# Side-chain changes in a minibinder against an ABC transporter ATPase

The target is an ABC transporter ATPase from a Crocinitomicaceae bacterium, or possibly one domain of it: MESDQIIWQQDADLCAENWSAMSDDSRTWVYFANRALSHQEAQGFLEGLEGFLAGWEAHGKRLEASWRLCGNRLLFIAVNESNAPATGCSIDTSVAYLRKCTNGWENPVDWFDRQSNLYKVGEKWCEASNSDFWALRKSHRISDETEVVNVVHQKMESCRRKVVIPFAMSWHAEMW

The starting design is a 63-residue helical minibinder: MPSLEDLAEEFIEEVEAAPEDEVFEIVDEAYRRIFHDYVRAPSTEIYEAAKRVMAAARRKLDR

Co-folded model of the target and the binder:
């Protein structure tokens, strides 16, 4: 029973102190984990992430960075590039951090998986592969009103919004 | 490394050539490549490449 992975931590929505003050033209990255973190795992992950971001630089300049973590599974990173833009090397450093930061855990996390689609049935979250999600949509078990986690966000203003939204309003409606 | 446009086209060709029961394995690998290997690219290009590959899968499976 407890061996079942947590799909989505329903009321978890945490952000850095400076998140609300990040400019709307901040550069953003969105990472979607292959499972949700427990609350204890999220606490440790965010402490580590804040430590990484505090030292994150491009060309010797500190990047003005921020984060938001939704459902303990969907991670946003933002950089206000007004003073110091992220470079390819600095981006590579952040990716290397995310690939390795949970390697010491009993059950490590893959922030780059993107294989799962999350949808809600009543009060319960469900997870489907791309193939299973396709089948559920074709059989109308996923309707336009089904709540899903929207994992595609291209601008900072989108990164601030609710991520649990109806299928019809999400990226899924463009794909499926 | 190919451009995102060329990578997407390579996966689209694989989808079009594959048996239907292999299509989503190809889509999943394309997503892994696009989201893991192109982290420096603009997000619009990343998501457009992913969308193109899934659209090819949809067209093949809806035949």
């Amino acid at each position: 029973m407890e061996s079942d992975q947590i799909i989505w931590q329903q009321d978890a929505d945490l952000c850095a102190e400076n998140w609300s003050a990040m400019s709307d033209d901040s550069r953003t990255w969105v990472y979607f984990a292959n499972r949700a973190l427990s609350h204890q795992e999220a606490q440790g992950f965010l402490e580590g992430l804040e430590g990484f971001l505090a030292g994150w630089e491009a060309h010797g300049k500190r990047l003005e960075a921020s984060w938001r973590l939704c459902g303990n599974r969907l991670l946003f990173i933002a950089v206000n590039e007004s003073n110091a833009p992220a470079t390819g090397c600095s981006i590579d450093t952040s990716v290397a951090y995310l690939r390795k930061c949970t390697n010491g855990w009993e059950n490590p996390v893959d922030w780059f998986d993107r294989q799962s689609n999350l949808y809600k049935v009543g009060e319960k979250w469900c997870e489907a592969s791309n193939s299973d999600f396709w089948a559920l949509r074709k059989s109308h078990r996923i309707s336009d009103e089904t709540e899903v986690v929207n994992v595609v966000h291209q601008k900072m203003e989108s990164c601030r919004r609710k991520v649990v939204i109806p299928f019809a309003m999400s990226w899924h409606a463009e794909m499926w | 490394m190919p451009s995102l446009e060329d990578l997407a086209e390579e996966f689209i060709e694989e989808v079009e050539a594959a048996p239907e029961d292999e299509v989503f394995e190809i889509v999943d690998e394309a997503y892994r490549r696009i989201f893991h290997d192109y982290v420096r690219a603009p997000s619009t290009e990343i998501y457009e490449a992913a969308k193109r590959v899934m659209a090819a899968a949809r067209r093949k499976l809806d035949r």

The binder meets the target with its second and third helices and the loop between them. At one end of the site, binder Phe24, Met54, Arg58 and Leu61 cover a largely hydrophobic patch around target Trp134, Met175 and Trp176. In the middle, binder Phe35 lies against target Arg114, and binder Tyr47 against target Val152, Gln154 and Trp171. At the other end, the binder loop places Val39 on target Ile91 and Val95, and Arg40 in a salt bridge with target Asp92.

The structures and binding effects described here, however plausible, are computed rather than measured. Each variant is made from the best design so far, the incumbent, and compared with it.

## F24W and L61K

Carrying F24W and L61K, the binder is predicted to hold the target about as well as the incumbent does. In helix 2, Trp24 keeps the phenylalanine's contacts with target Asn130, Ser131 and Trp134, though not Trp176. In helix 3, Lys61 rests on target Trp134 as the leucine did, presumably through its methylenes. Both seem tolerated, but neither is carried forward.

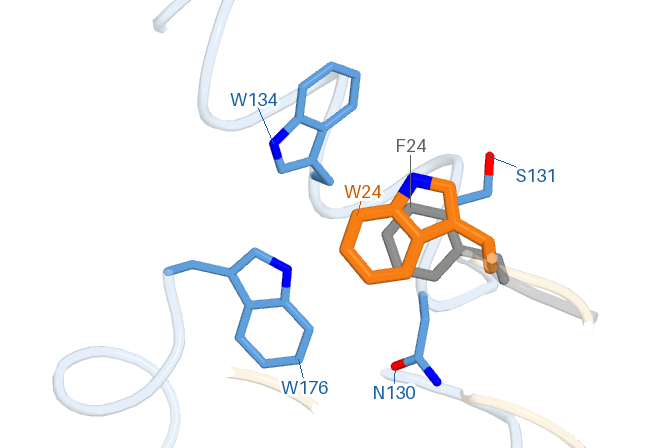
F24W beside target Asn130, Ser131, Trp134 and Trp176, with the old side chain in gray, the new one in orange and target residues in blue. Dashes in these pictures mark polar contacts in a single prediction; the discussion ignores those that don't recur across predictions.

## F24L

Modeling suggests that, upon F24L, the binder loses affinity for the target. Leucine still reaches target Ser131 and Trp134 but leaves Asn130 and Trp176, and nearby binder Asp28 loses its hold on target Gln115. A branched aliphatic group probably covers this patch less well than a flat ring. Phe24 stays.

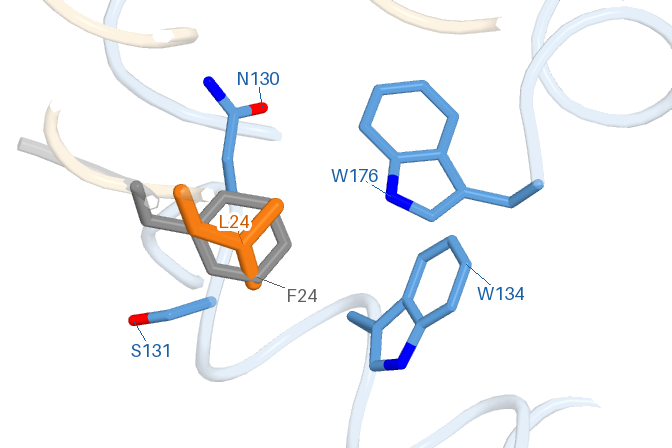
F24L with target Asn130, Ser131, Trp134 and Trp176.

## F35E and V39W

Consider F35E with V39W. Relative to the incumbent, predicted affinity is sharply lowered. On helix 2, Glu35 stays against target Arg114 and adds a salt bridge to it. In the loop, Trp39 keeps target Val95, loses Ile91 and hydrogen-bonds to Asp92. The new polar contacts may not repay the cost of desolvating a carboxylate or fitting in an indole, but the effects cannot be separated. Both changes are dropped.

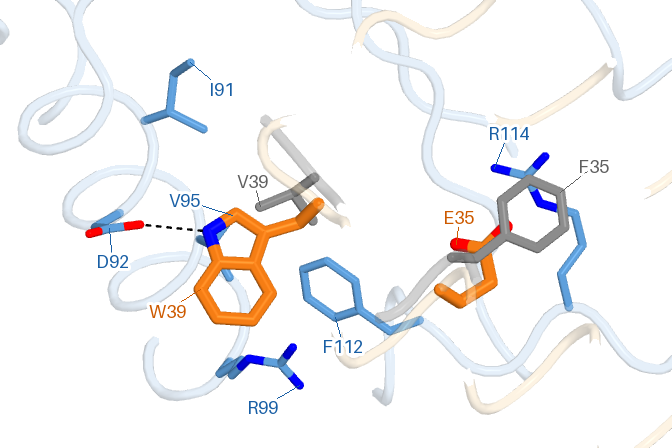
V39W and F35E among target Ile91, Asp92, Val95, Arg99, Phe112 and Arg114.

## D28N and Y47L

Once D28N and Y47L are made, the binder is expected to grip the target more loosely than the incumbent does. Asn28 preserves the aspartate's contacts with target Gln115 and Asn130 and adds a side-chain hydrogen bond to Gln115. On helix 3, Leu47 still touches target Val152, Gln154 and Trp171. These contacts show no obvious defect, though losing the broad tyrosine ring may matter. The incumbent stands.

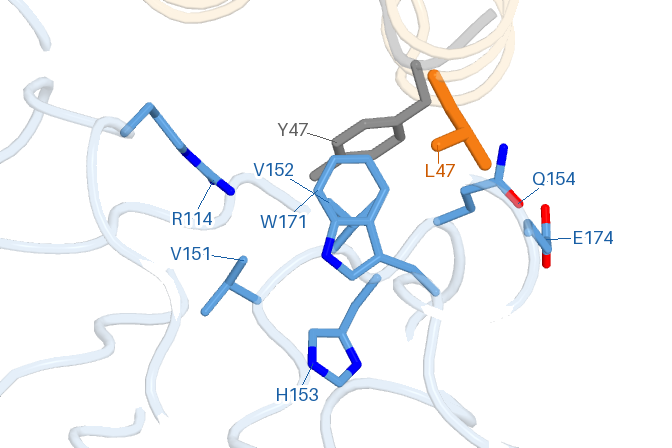
Y47L with target Arg114, Val152, Gln154, Trp171 and their neighbors.

## R32T and T44N

With R32T and T44N, the binder forms a modeled interaction that roughly matches the incumbent's. Binder Arg32 only grazes target Gln115, whereas Thr32 hydrogen-bonds to it. Asn44, early in helix 3, remains as marginal to target Gln154 as the threonine. An added hydrogen bond may be worth little where water competes for it, and neither change is kept.

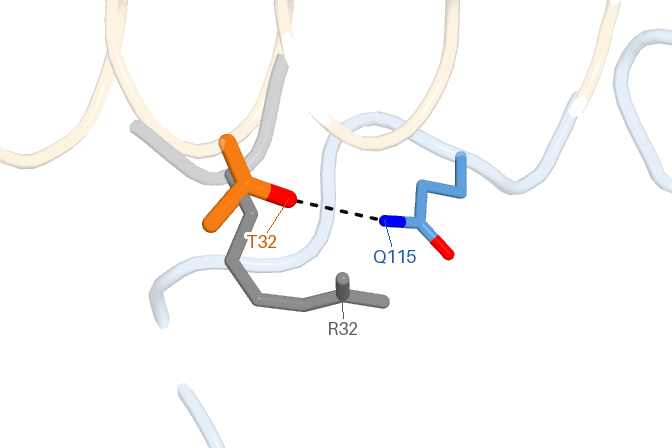
R32T next to target Gln115.

## F24Q and H36L

Modeling suggests that F24Q with H36L costs the binder much of its affinity. The variant cannot be placed reliably on the target, so its contacts are unknown. It lacks both the ring that met target Trp134 and Trp176 and the helix 2 imidazole that hydrogen-bonded to target Arg99 and the Phe112 backbone. F24L makes the missing phenyl ring a reasonable suspect, without proving the case. The pair is discarded.

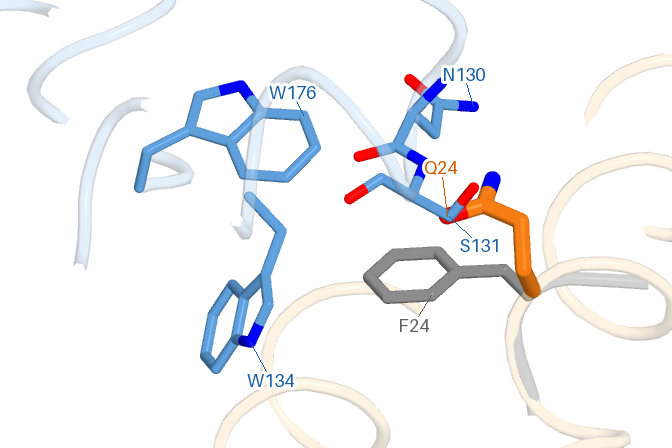
F24Q laid onto the earlier design's pose, with target Asn130, Ser131, Trp134 and Trp176.

## A50D

Consider A50D, in helix 3. Computed affinity is neither appreciably raised nor lowered. The alanine hardly reaches target Met175, while the aspartate forms a salt bridge with target Arg114. Meanwhile, binder Asp28 and His36 give up hydrogen bonds to the target, so gains and losses may cancel. Ala50 remains.

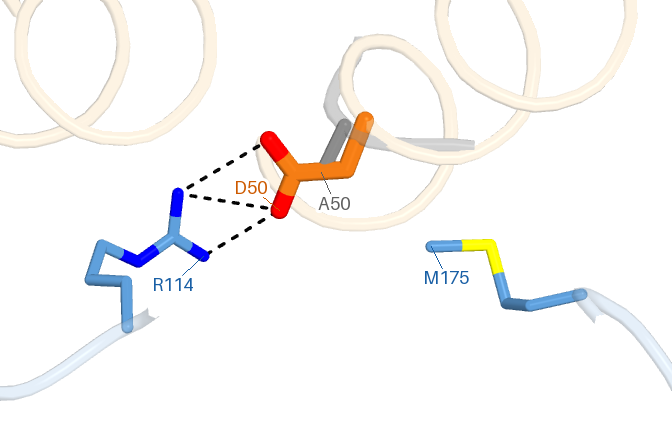
A50D with target Arg114 and Met175.

## F35I and Y47L

Once F35I and Y47L are made, the predicted grip is far looser than the incumbent's. Binder Ile35 still meets target Arg114, and binder Leu47 retains the tyrosine's partners, target Val152, Gln154 and Trp171. Having the same neighbors need not mean fitting them equally well: aromatic rings offer broad faces to guanidinium and indole groups, which these smaller side chains probably cannot reproduce. Both rings stay.

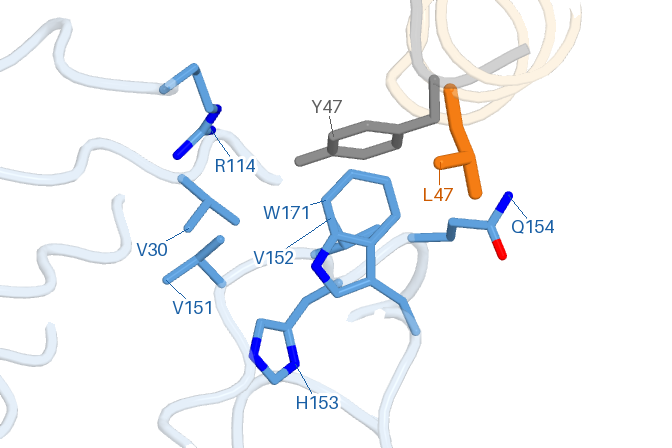
Y47L amid target Val30, Arg114, Val152, Gln154 and Trp171.

## T44E

Carrying T44E, the binder forms a predicted interaction stronger than the incumbent's. Glutamate, like threonine, only brushes target Gln154, so its own contacts do not explain the gain. The adjoining loop does change: binder Val39 gains a backbone hydrogen bond to target Trp29 and contact with target Tyr31, while binder Arg40 loses its hydrogen bond to target Gly88. The benefit may therefore be indirect. This variant becomes the incumbent.

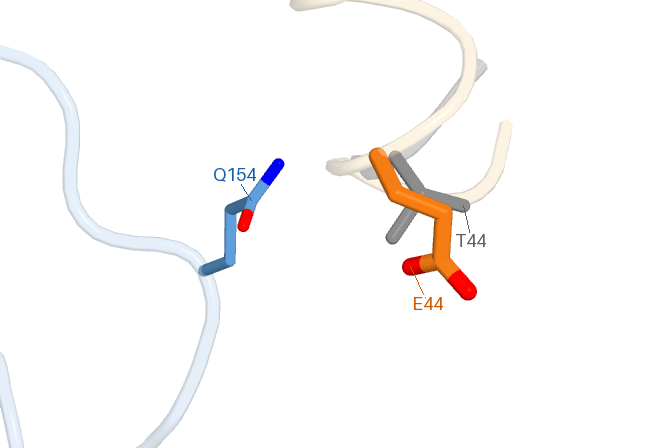
T44E beside target Gln154.

## F24M

Modeling suggests that F24M lowers affinity relative to the new incumbent. Methionine keeps target Asn130, Ser131 and Trp176 but loses Trp134. Leucine kept that tryptophan and also fell short, so the common deficit seems to be the missing aromatic ring more than any particular contact. Phe24 is retained.

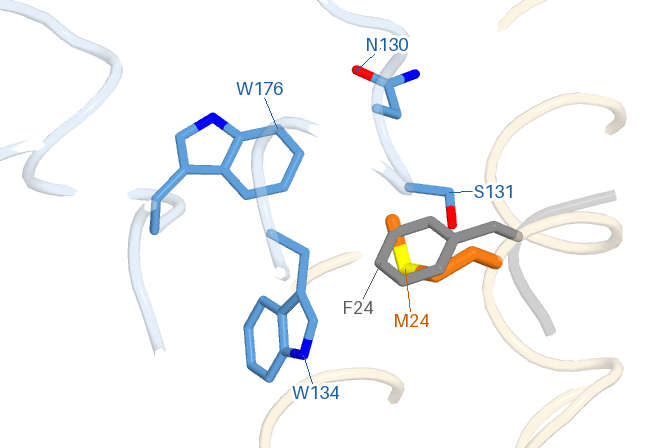
F24M with target Asn130, Ser131, Trp134 and Trp176.

## V39Q and R58Y

Consider V39Q with R58Y. Relative to the incumbent, predicted affinity is raised. Binder Gln39 keeps the valine's backbone hydrogen bond to target Trp29 and its contacts with Tyr31 and Val95. On helix 3, the incumbent's Arg58 rests only on target Trp176, whereas Tyr58 spreads across Trp134, Met175 and Trp176. A ring suits that aromatic and sulfur-containing surface, although neither change is isolated here. Binder Tyr47 also gains a hydrogen bond to target Arg114. Both changes join T44E in the incumbent.

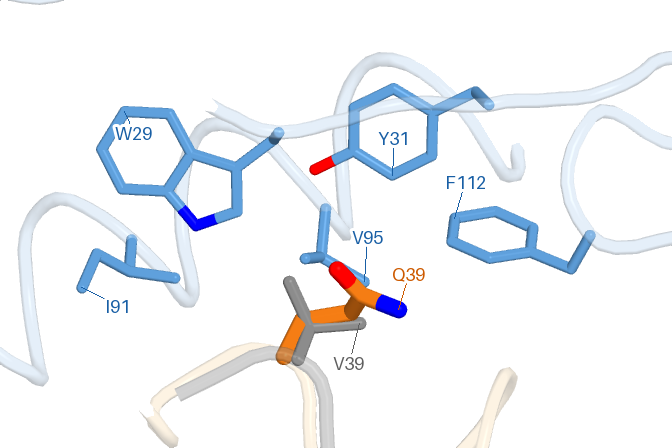
V39Q among target Trp29, Tyr31, Ile91, Val95 and Phe112.

## H36I and S43P

Once H36I and S43P are made, the binder is expected to grip more tightly than the incumbent does. Ile36 gives up the histidine's hydrogen bonds but stays against target Phe112. Pro43 loses the serine's hydrogen bond to the target Thr28 backbone and stays against Gln154. Binder Arg32 gains a salt bridge with target Asp110. Isoleucine may suit the phenyl ring, and proline may steady the start of helix 3, but their shares are unknown. Both are carried forward.

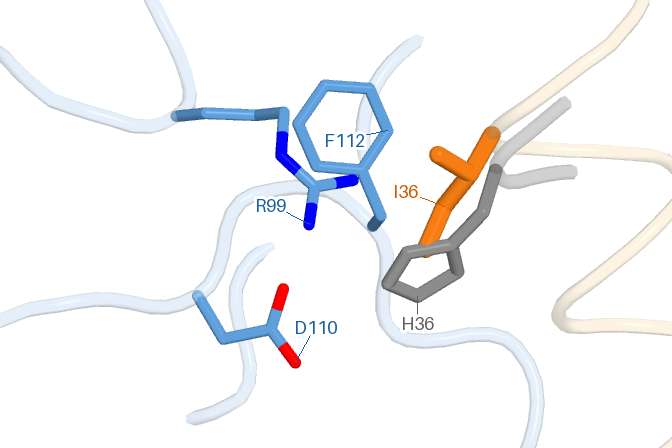
H36I with target Arg99, Asp110 and Phe112.

## F24R and Q39F

Carrying F24R and Q39F, the binder is predicted to interact far more weakly than the incumbent, and no trustworthy bound arrangement emerges. Arginine puts a charge where binder Phe24 met target Trp134, and phenylalanine puts a rigid ring where binder Gln39 fitted among target Trp29, Tyr31 and Val95. Either could be disruptive, and neither is kept.

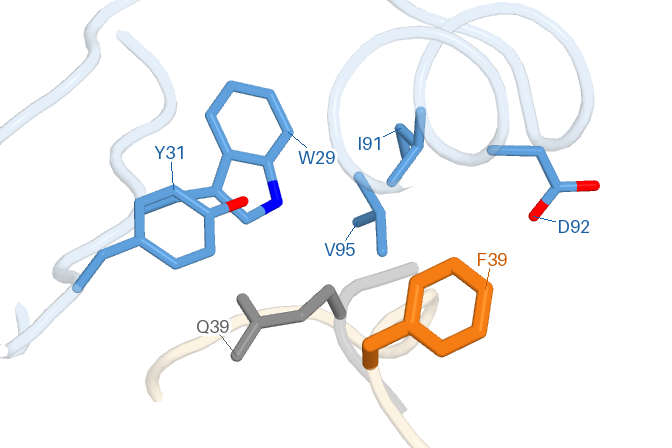
Q39F with target Trp29, Tyr31, Ile91, Asp92 and Val95.

## F24S and Y47W

Modeling suggests a large loss of affinity upon F24S and Y47W. Binder Ser24 scarcely reaches target Ser131 and leaves Asn130 and Trp134 altogether. Binder Trp47 lies against target Arg114, Val151 and Val152, but lacks the tyrosine's contact with Gln154 and its hydrogen bonds to Arg114 and the Val151 backbone. Both losses plausibly contribute, and the incumbent stands.

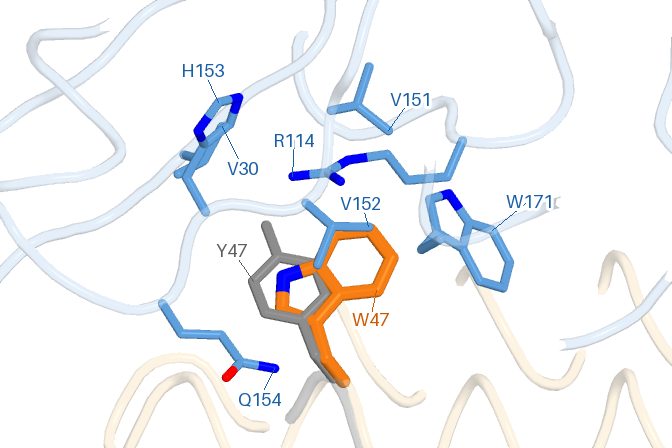
Y47W amid target Arg114, Val151, Val152, Gln154 and Trp171.

## R40K and A41V

Consider the loop changes R40K and A41V. Computed affinity is lowered against the incumbent. Lys40 preserves the arginine's contacts, including the salt bridge with target Asp92, and also touches Ile91. Val41 loses the alanine's backbone hydrogen bond to target Arg27, perhaps because a β-branched residue favors a different loop shape. The salt bridge from binder Arg32 to target Asp110 also disappears. Neither change is kept.

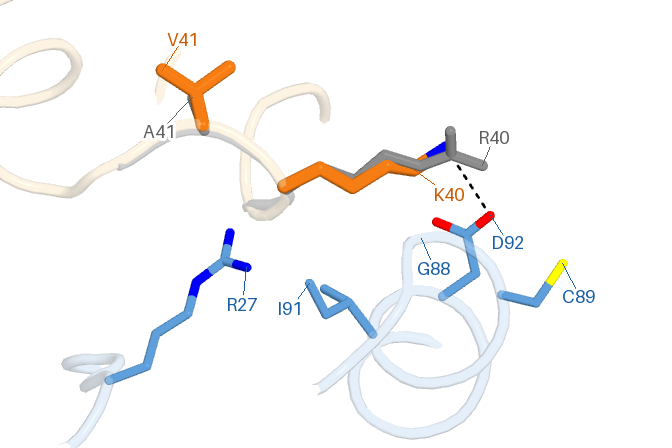
R40K and A41V with target Arg27, Gly88, Cys89, Ile91 and Asp92.

## Q39A

Once Q39A is made, the modeled grip is much looser than the incumbent's. Alanine keeps the backbone hydrogen bond to target Trp29 but loses the glutamine's packing against Trp29, Tyr31 and Val95. As a single change, it argues that the side chain needs to fill this space. Gln39 stays.

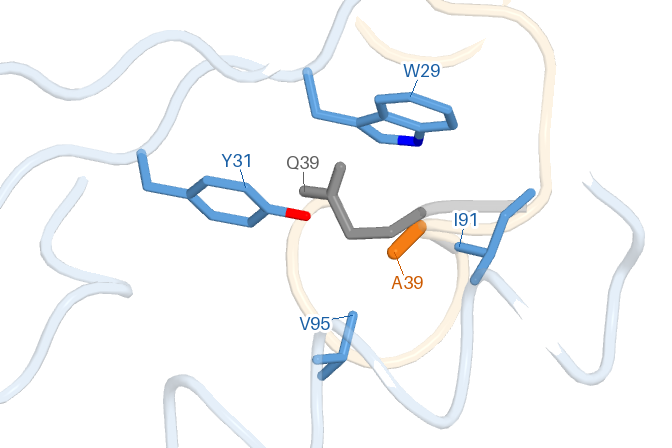
Q39A with target Trp29, Tyr31, Ile91 and Val95.

## The resulting design

The best design overall carries H36I, V39Q, S43P, T44E and R58Y. It is predicted to bind far better than the starting design, with a confidently modeled interface.

Its sequence is: MPSLEDLAEEFIEEVEAAPEDEVFEIVDEAYRRIFIDYQRAPPEEIYEAAKRVMAAAYRKLDR

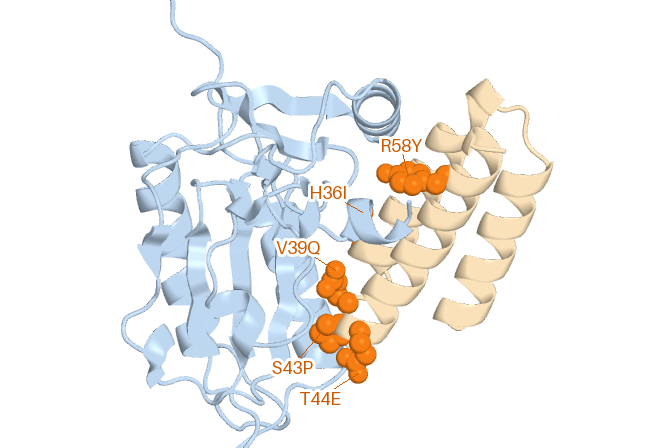
The whole final complex, with the target in pale blue, the binder in pale orange and side chains that differ from the start as orange spheres.

## What this target wants from a binder

The predictions favor aromatic cover for the patch around target Trp134. Binder position 24 does well with phenylalanine and appears to tolerate tryptophan. Leucine and methionine fall short, and every variant with a polar or charged residue there fares far worse, though always alongside another change. Binder Tyr58, introduced together with Gln39, extends the cover over target Met175 and Trp176.

In the middle, they favor keeping binder Phe35 and Tyr47 around target Arg114, where tyrosine offers both a ring and a hydroxyl. Binder Ile36, against target Phe112, is favored jointly with Pro43, and binder Glu44 helps without a clear contact of its own.

In the binder loop, they favor a medium-sized side chain such as glutamine at 39, with Arg40 and Ala41 kept and the backbone hydrogen-bonded to target Arg27 and Trp29. Alanine at 39 is best avoided, and large aromatics there are suspect. An extra salt bridge or hydrogen bond is not enough to ensure higher predicted affinity, so it is a poor reason to give up a side chain that fits well.